The target is an Hpt domain-containing protein from Oligoflexales, possibly just one domain of it. The binder, a nanobody, sits where a helical surface meets the edge of a strand.

Target sequence: MLIEVDKELEDVFPVYIRNRQEDLMNLEISLERKDFDVLKQIGHKVAGNAAGYGLQDLGKFAKDLESSAADKKLDECQKLVVQMKDYIKGLELKFV

Starting nanobody: QVQLVESGGGLVQAGGSLRLSCAASGSIENVDQVGWYRQAPGKQRELVAAILYGGVKMYADSVKGRFTLSRDNAKNTVYLQMNSLKPEDTAVYYCNVRRGGSYWGQGTQVTVSS

Folding the sequences together gives this model.
């Protein structure tokens, strides 16, 4: 998926992506451990920051993850983490 | 501290190809960014292409579809395959790594004649 991103974000985007990759690792661990508090916390954080980097769909998946984790819906959390992982894996960026 | 050595630049006719290499003194696998910038005379340095942590790729609009970035982690080397070169691609090309700080090579000249 090609995402057009504001050129002013060019310098900060690499660190932003690194932090999201680390979040995905922690989400996978939290799914295995059924740690709904960590799933909710990461979902909340990513939902709050993704749109500012032009990643609106990631923010939507993260918001749904926060809600599903609050309801302890493990299967939904697992589906959403896969969606977040696939979204980031498929990213290609062009700065405009 | 990472040392970067570019190679593969030179003179080529428009429509031609070049392959740039950047050898790093250490691992480039877990960096925030590794890739290429370029600077033409009288212009600001600009991003050409980069690989972000986890393999996400970035390209400048002007090179997308013509340039291909790849990485060999075992050799700590990043490559830029440049096809369909245009005179506008003439610049000094710099290898860049970001890991806590930003590290730059000395640059390699690419000149594309019409």
């Amino acid at each position: 998926m090609l995402i057009e991103v504001d050129k002013e974000l060019e310098d900060v985007f690499p660190v932003y992506i690194r932090n999201r990759q680390e979040d995905l690792m922690n989400l996978e661990i939290s799914l295995e451990r059924k740690d709904f508090d960590v799933l909710k916390q990461i979902g909340h954080k990513v939902a709050g920051n993704a749109a500012g980097y032009g990643l609106q769909d990631l923010g939507k998946f993260a918001k749904d993850l926060e809600s599903s984790a609050a309801d302890k819906k493990l299967d939904e959390c697992q589906k959403l983490v896969v969606q977040m992982k696939d979204y980031i894996k498929g990213l290609e960026l062009k700065f405009v | 501290q990472v040392q970067l050595v570019e190679s593969g630049g030179g003179l080529v006719q428009a429509g031609g190809s070049l392959r740039l290499s950047c050898a790093a003194s250490g691992s480039i696998e877990n960096v925030d960014q590794v890739g290429w910038y370029r600077q033409a005379p009288g212009k600001q340095r600009e991003l050409v292409a980069a690989i972000l942590y986890g393999g996400v790729k970035m390209y400048a609009d002007s090179v997308k579809g013509r340039f291909t970035l790849s990485r060999d982690n075992a050799k700590n080397t990043v490559y830029l395959q440049m096809n369909s070169l245009k005179p506008e691609d003439t610049a000094v090309y710099y290898c860049n790594v970001r890991r806590g700080g930003s590290y730059w090579g000395q640059g390699t000249q690419v000149t594309v004649s019409s």

Residues are numbered sequentially along each chain, not by an antibody scheme, and every mutation is in the binder. None of these designs has been made or measured: structures and outcomes alike are computed.

Should I worry that Q33W might wreck binding?

Result: Yes, binding is predicted to worsen. In CDR1, the binder's Gln33 rests against target Pro14. With tryptophan, the nanobody cannot be placed reliably, perhaps because the ring is too bulky. Gln33 stays.

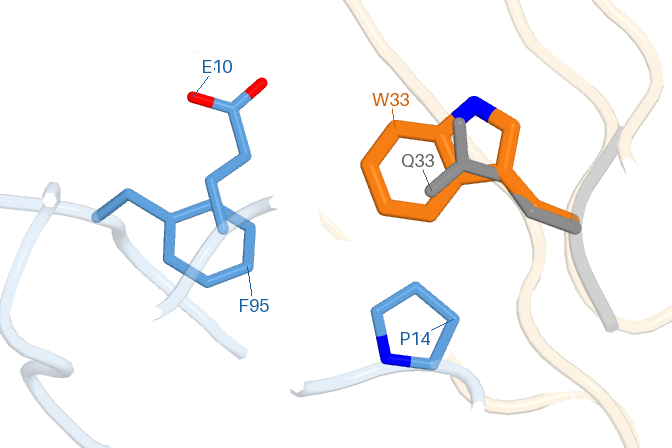
Q33W near target Glu10, Pro14 and Phe95, with the old side chain gray, the new one orange and target residues blue. Here and below, any dashes link polar atoms that lie close in one sampled model; the discussion ignores those that don't recur across predictions.

If the best design so far acquires Y59G, which way does binding move?

Result: Upward, by prediction, and Y59G is carried forward. In CDR2, binder Tyr59 leans on target Glu92 and forms a backbone hydrogen bond with target Leu93. Glycine keeps only that bond, suggesting the ring is dispensable, though the contacts do not explain the gain.

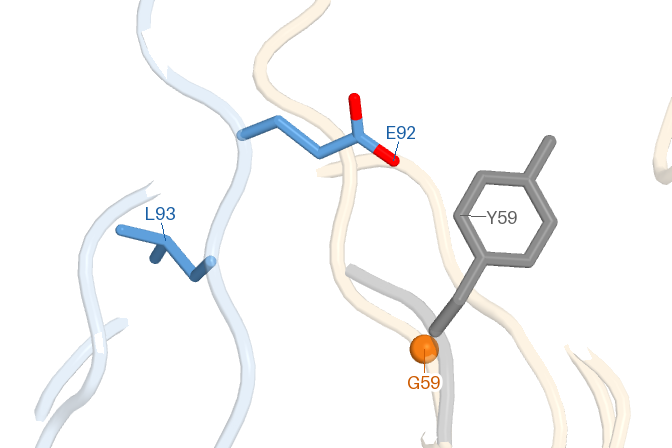
Y59G beside target Glu92 and Leu93.

For the L52V design, what is the direction of any change in binding?

Result: Sharply downward, as modelled, so Leu52 stays. This CDR2 leucine lies against Pro14 and Ile17 on the target helix. Valine yields no dependable complex; its shorter, beta-branched side chain may fit this nonpolar patch poorly.

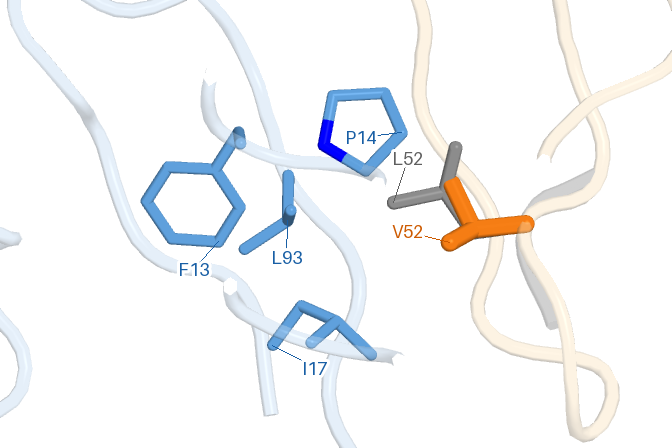
L52V among target Phe13, Pro14, Ile17 and Leu93.

Does G59E strengthen or weaken the complex?

Result: It is predicted to weaken it, and Gly59 stays. The backbone bond to target Leu93 survives, so the contacts offer no explanation. Added bulk, or negative charge near target Glu92, might be unwelcome.

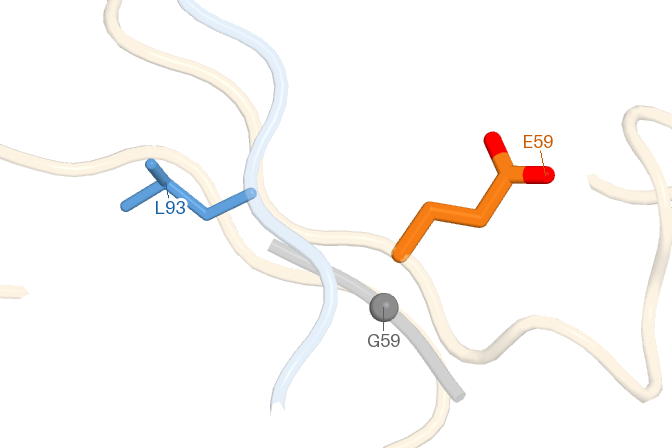
G59E beside target Leu93.

Does D32S favour binding or disfavour it?

Result: It strongly disfavours predicted binding and is dropped. The binder's Asp32, in CDR1, forms a salt bridge with target Arg18. Uncharged serine only grazes that arginine and target Pro14, so the lost charge pair is the likely cost.

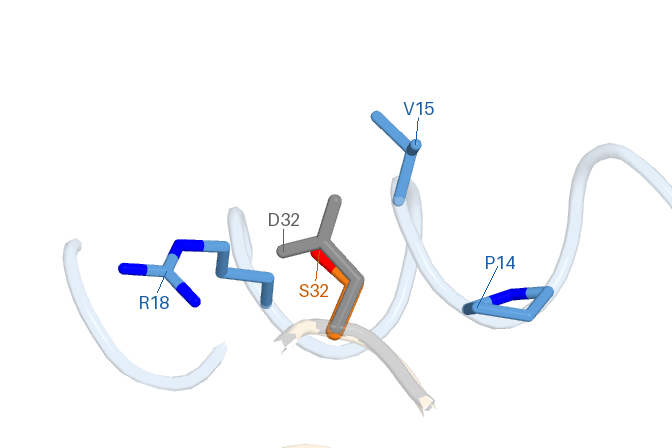
D32S near target Pro14, Val15 and Arg18.

Should I worry that G54L might wreck binding?

Result: No, it is expected to enhance binding greatly, and it is kept. In CDR2, Gly54 hardly reaches target Gln21, whereas leucine settles against the target's Gln21, Ile88 and Lys89, probably burying surface that glycine leaves open. Binder Asp32 also gains packing against target Arg18, binder Val56 reaches target Ile88, and binder Lys57 adds a backbone hydrogen bond to target Leu91. Binder Arg98 loses a salt bridge to target Asp11.

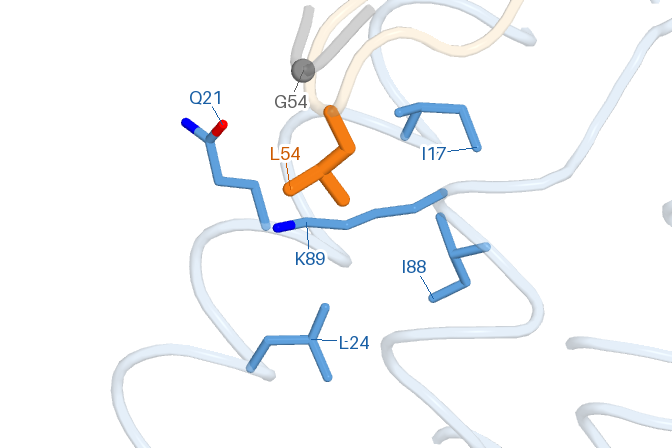
G54L among target Ile17, Gln21, Leu24, Ile88 and Lys89.

If the best design so far acquires D32N, which way does binding move?

Result: Far downward, by prediction, so Asp32 stays. Asparagine gives up the packing and salt bridge with target Arg18, merely brushing the helix, and binder Arg98 loses its hold on target Asp11 and Pro14. Since asparagine is nearly aspartate's shape, the negative charge appears to be what matters.

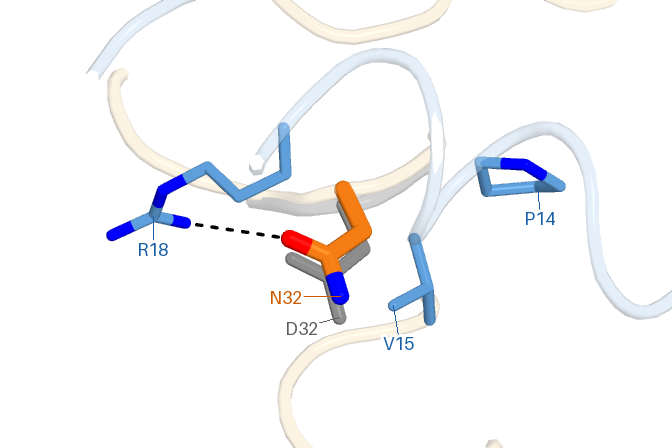
D32N near target Pro14, Val15 and Arg18.

For the design combining Q33L, Y53L and G55D, what is the direction of any change?

Result: Upward: predicted binding improves, and all three are carried forward. The leucines keep their predecessors' partners, target Pro14 for binder Leu33, and target Arg18 and Gln21 for Leu53 in CDR2. Binder Asp55 skims target Lys89, as glycine does, and also target Leu91. Binder Arg98 regains its salt bridge to target Asp11 but loses a hydrogen bond to that residue's backbone and contact with target Pro14. No single mutation can be credited.

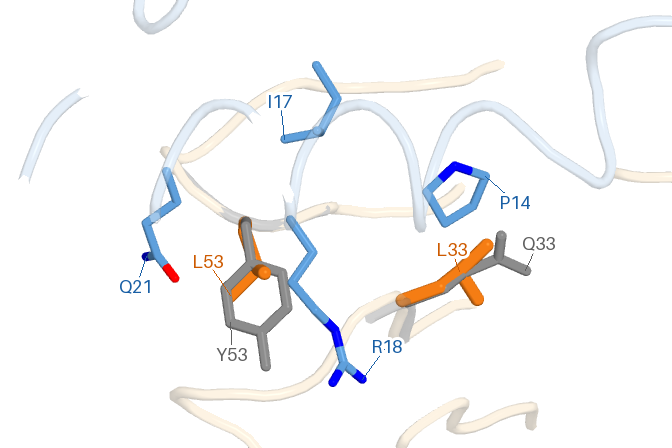
Y53L and Q33L with target Pro14, Ile17, Arg18 and Gln21.

Does R99K strengthen or weaken the complex?

Result: Neither, as computed, so Arg99 stays. This CDR3 position has no lasting contact with the target in either form, and the swap preserves its positive charge.

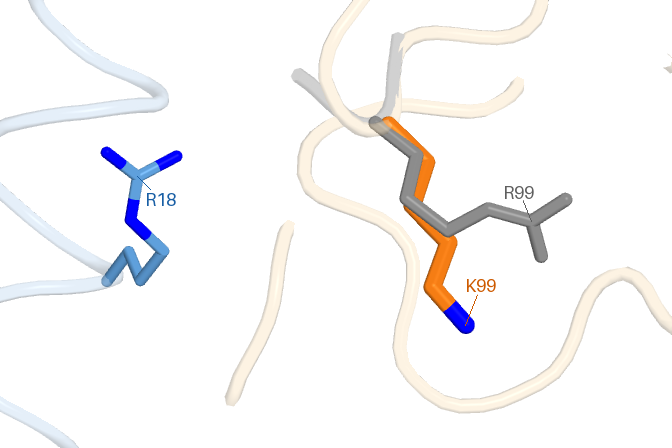
R99K with target Arg18.

Do L52T, L54Y and V56L together favour binding or disfavour it?

Result: They heavily disfavour modelled binding, and none is kept. Beforehand, these CDR2 positions cover a largely hydrophobic surface: Leu52 meets target Phe13, Pro14 and Ile17; binder Leu54 meets target Gln21, Leu24, Ile88 and Lys89; and binder Val56 meets target Ile17, Ile88, Leu91 and Leu93. Afterwards, no trustworthy arrangement emerges. Given L52V, the short, polar threonine is a suspect, but this design cannot isolate it.

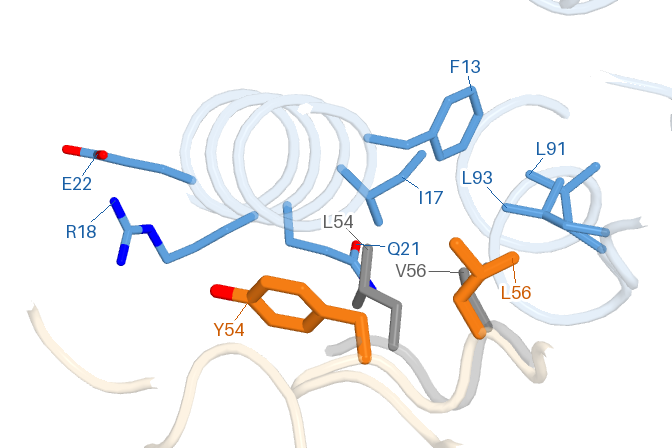
V56L and L54Y with target residues including Phe13, Ile17, Gln21, Leu91 and Leu93.

Should I worry that L52I, R98I and R99Y together might wreck binding?

Result: Yes, binding is predicted to worsen greatly, and all three are dropped. The nanobody's placement becomes uncertain. Isoleucine may fit the target helix less well than Leu52, and R98I removes the CDR3 charge that pairs with target Asp11, while binder Arg99 has no stable contact to lose. Their effects cannot be separated.

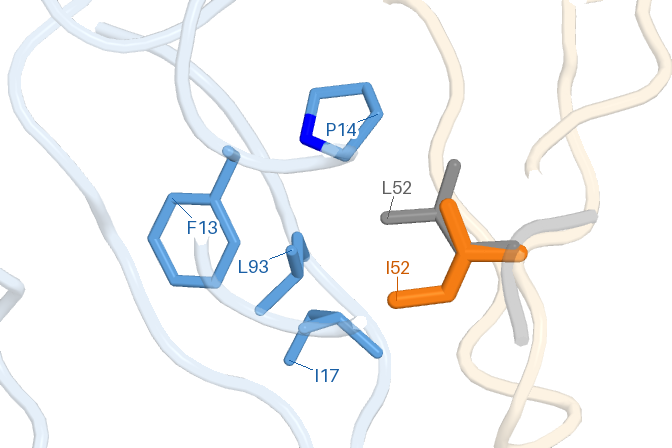
L52I, with the variant laid onto the earlier design's pose, near target Phe13, Pro14, Ile17 and Leu93.

If the best design so far acquires L54Y alone, which way does binding move?

Result: Probably nowhere; predicted binding is about level, and Leu54 stays. Tyrosine retains leucine's partners, reaches target Lys85 and forms a backbone hydrogen bond with target Gly90, while binder Arg98 bonds to target Asp11's backbone. However, binder Leu52 and Val56 leave target Ile17, and binder Gly59 loses its bond to target Leu93. Gains and losses plausibly cancel.

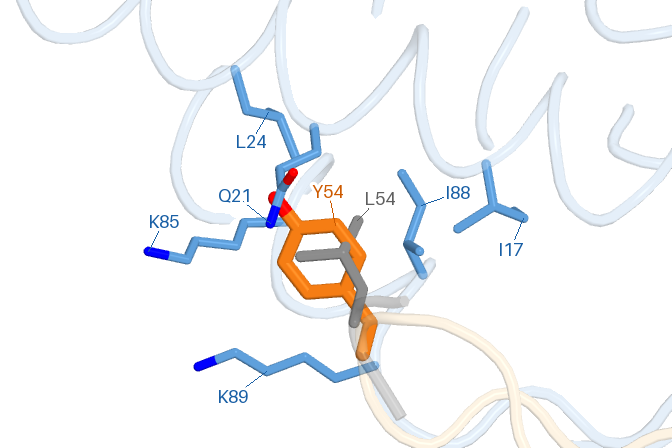
L54Y among target Ile17, Gln21, Leu24, Lys85, Ile88 and Lys89.

For the G100Y design, what is the direction of any change in binding?

Result: No clear change is predicted, so Gly100 stays. Neither glycine nor tyrosine steadily engages the target from this CDR3 position, so the ring apparently adds nothing to the interface.

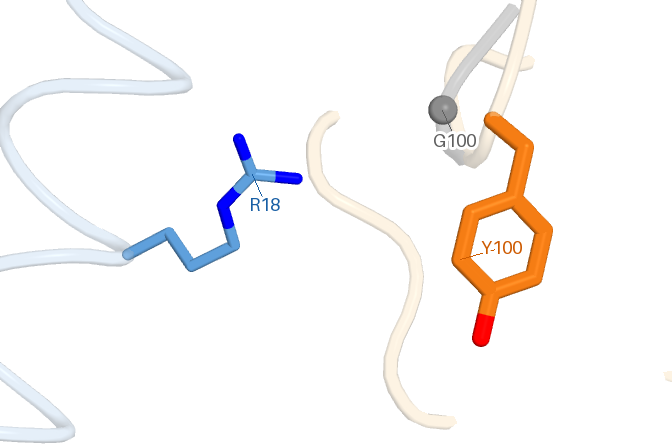
G100Y with target Arg18.

Does L52R strengthen or weaken the complex?

Result: It is predicted to weaken it severely and is dropped. Binder Leu52 nestles against target Phe13, Pro14 and Ile17, whereas arginine leaves the binding mode unresolved. Burying a long, charged side chain among nonpolar ones is probably costly.

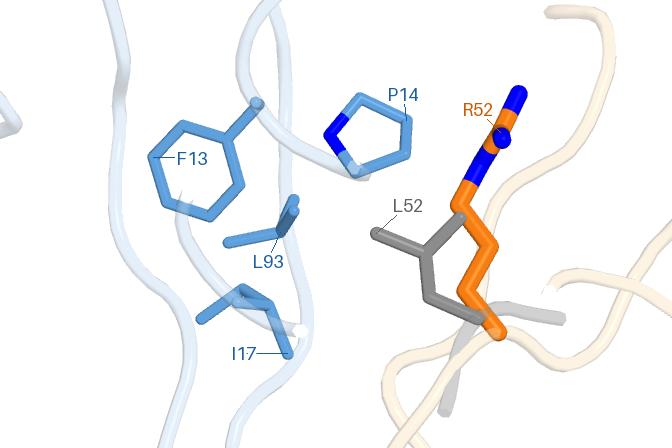
L52R among target Phe13, Pro14, Ile17 and Leu93.

Does L54G favour binding or disfavour it?

Result: It strongly disfavours computed binding, so Leu54 stays. Going back to glycine removes this position's contacts with target Gln21, Leu24, Ile88 and Lys89. That mirrors the gain from G54L and supports the value of covering this patch.

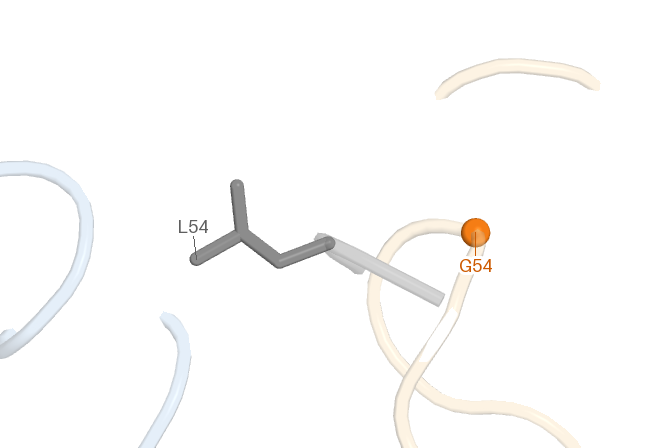
L54G, with the old binder laid onto the new pose and no target residue close enough to draw.

Should I worry that L54V might wreck binding?

Result: Yes, binding is expected to worsen, though less than with glycine, and Leu54 stays. Of leucine's partners, valine keeps only target Gln21, apparently lacking the reach for the rest. Binder Leu52 also loses target Ile17, binder Met58 picks up target Pro14, and binder Lys64 comes near the like charge of target Lys94.

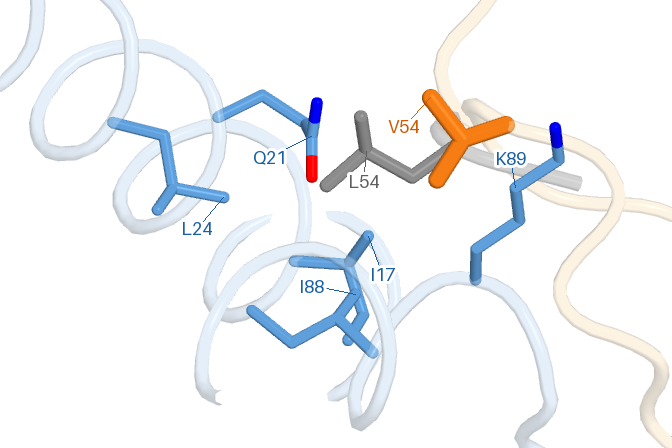
L54V among target Ile17, Gln21, Leu24, Ile88 and Lys89.

If the best design so far acquires M58W, which way does binding move?

Result: Steeply downward, by prediction, so Met58 stays. This flexible CDR2 side chain lies against Leu93 and Phe95 on the target strand. Tryptophan gives no convincing docked structure, perhaps because its rigid ring crowds the paired backbones.

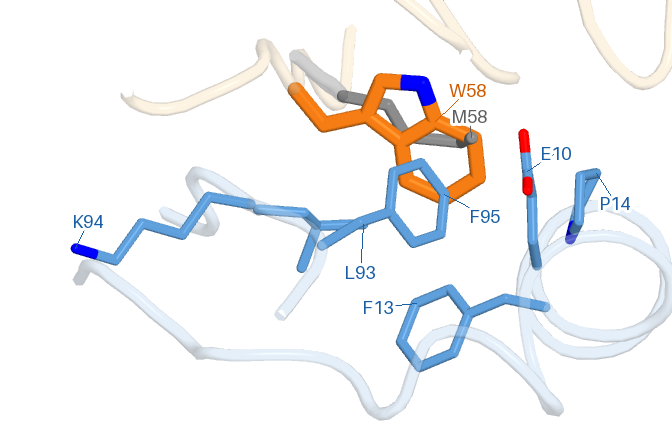
M58W with target Glu10, Phe13, Pro14, Leu93, Lys94 and Phe95.

For the G59S design, what is the direction of any change in binding?

Result: Essentially none is predicted, and Gly59 stays. Serine keeps the backbone hydrogen bond to target Leu93 and adds one to target Phe95, without evident benefit. Alongside tyrosine and glutamate, it suggests that small residues suit this position.

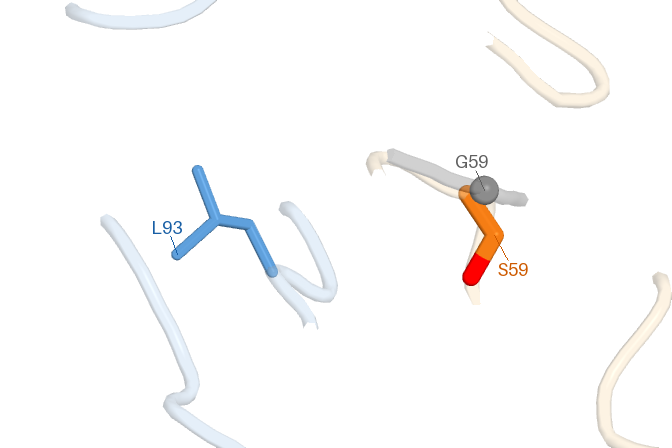
G59S beside target Leu93.

The best design overall carries Q33L, Y53L, G54L, G55D and Y59G, and is predicted to bind far better than the starting nanobody, with a confidently modelled interface.

Final sequence: QVQLVESGGGLVQAGGSLRLSCAASGSIENVDLVGWYRQAPGKQRELVAAILLLDVKMGADSVKGRFTLSRDNAKNTVYLQMNSLKPEDTAVYYCNVRRGGSYWGQGTQVTVSS

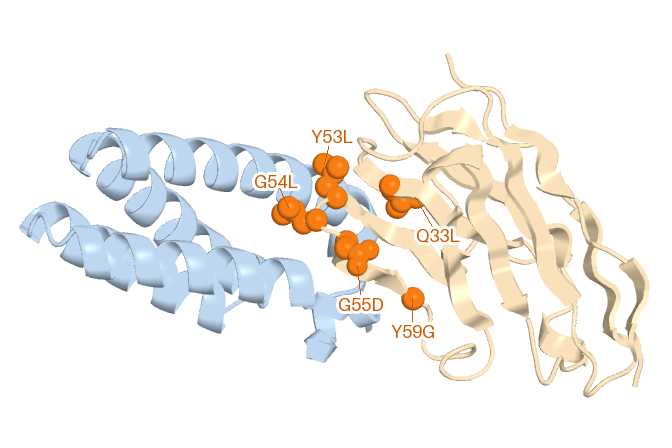
The whole final complex, with the target pale blue, the binder pale orange and side chains that differ from the start as orange spheres.

What does this target want from a binder?

The predictions favour a hydrophobic CDR2 spanning the target's helices and strand. Binder position 52 prefers leucine against target Phe13, Pro14 and Ile17. Position 54 needs enough reach for target Leu24, Ile88 and Lys89, which leucine and tyrosine both supply. Binder Val56 and Met58 cover the strand's nonpolar side chains, while the backbones of binder residues 57 and 59 pair with its edge, with glycine or serine preferred at 59.

Around this core, the predictions favour a negative charge at binder position 32, facing target Arg18. Binder Asp61 and Arg98 form salt bridges with target Lys94 and Asp11, though neither is probed alone, and binder Leu33, Leu53 and Asp55 are supported only as a set. The single swaps at 99 and 100 make little difference. The modelled results argue against neutralising position 32, valine or arginine at 52, shortening 54, tryptophan at 33 or 58, and tyrosine or glutamate at 59.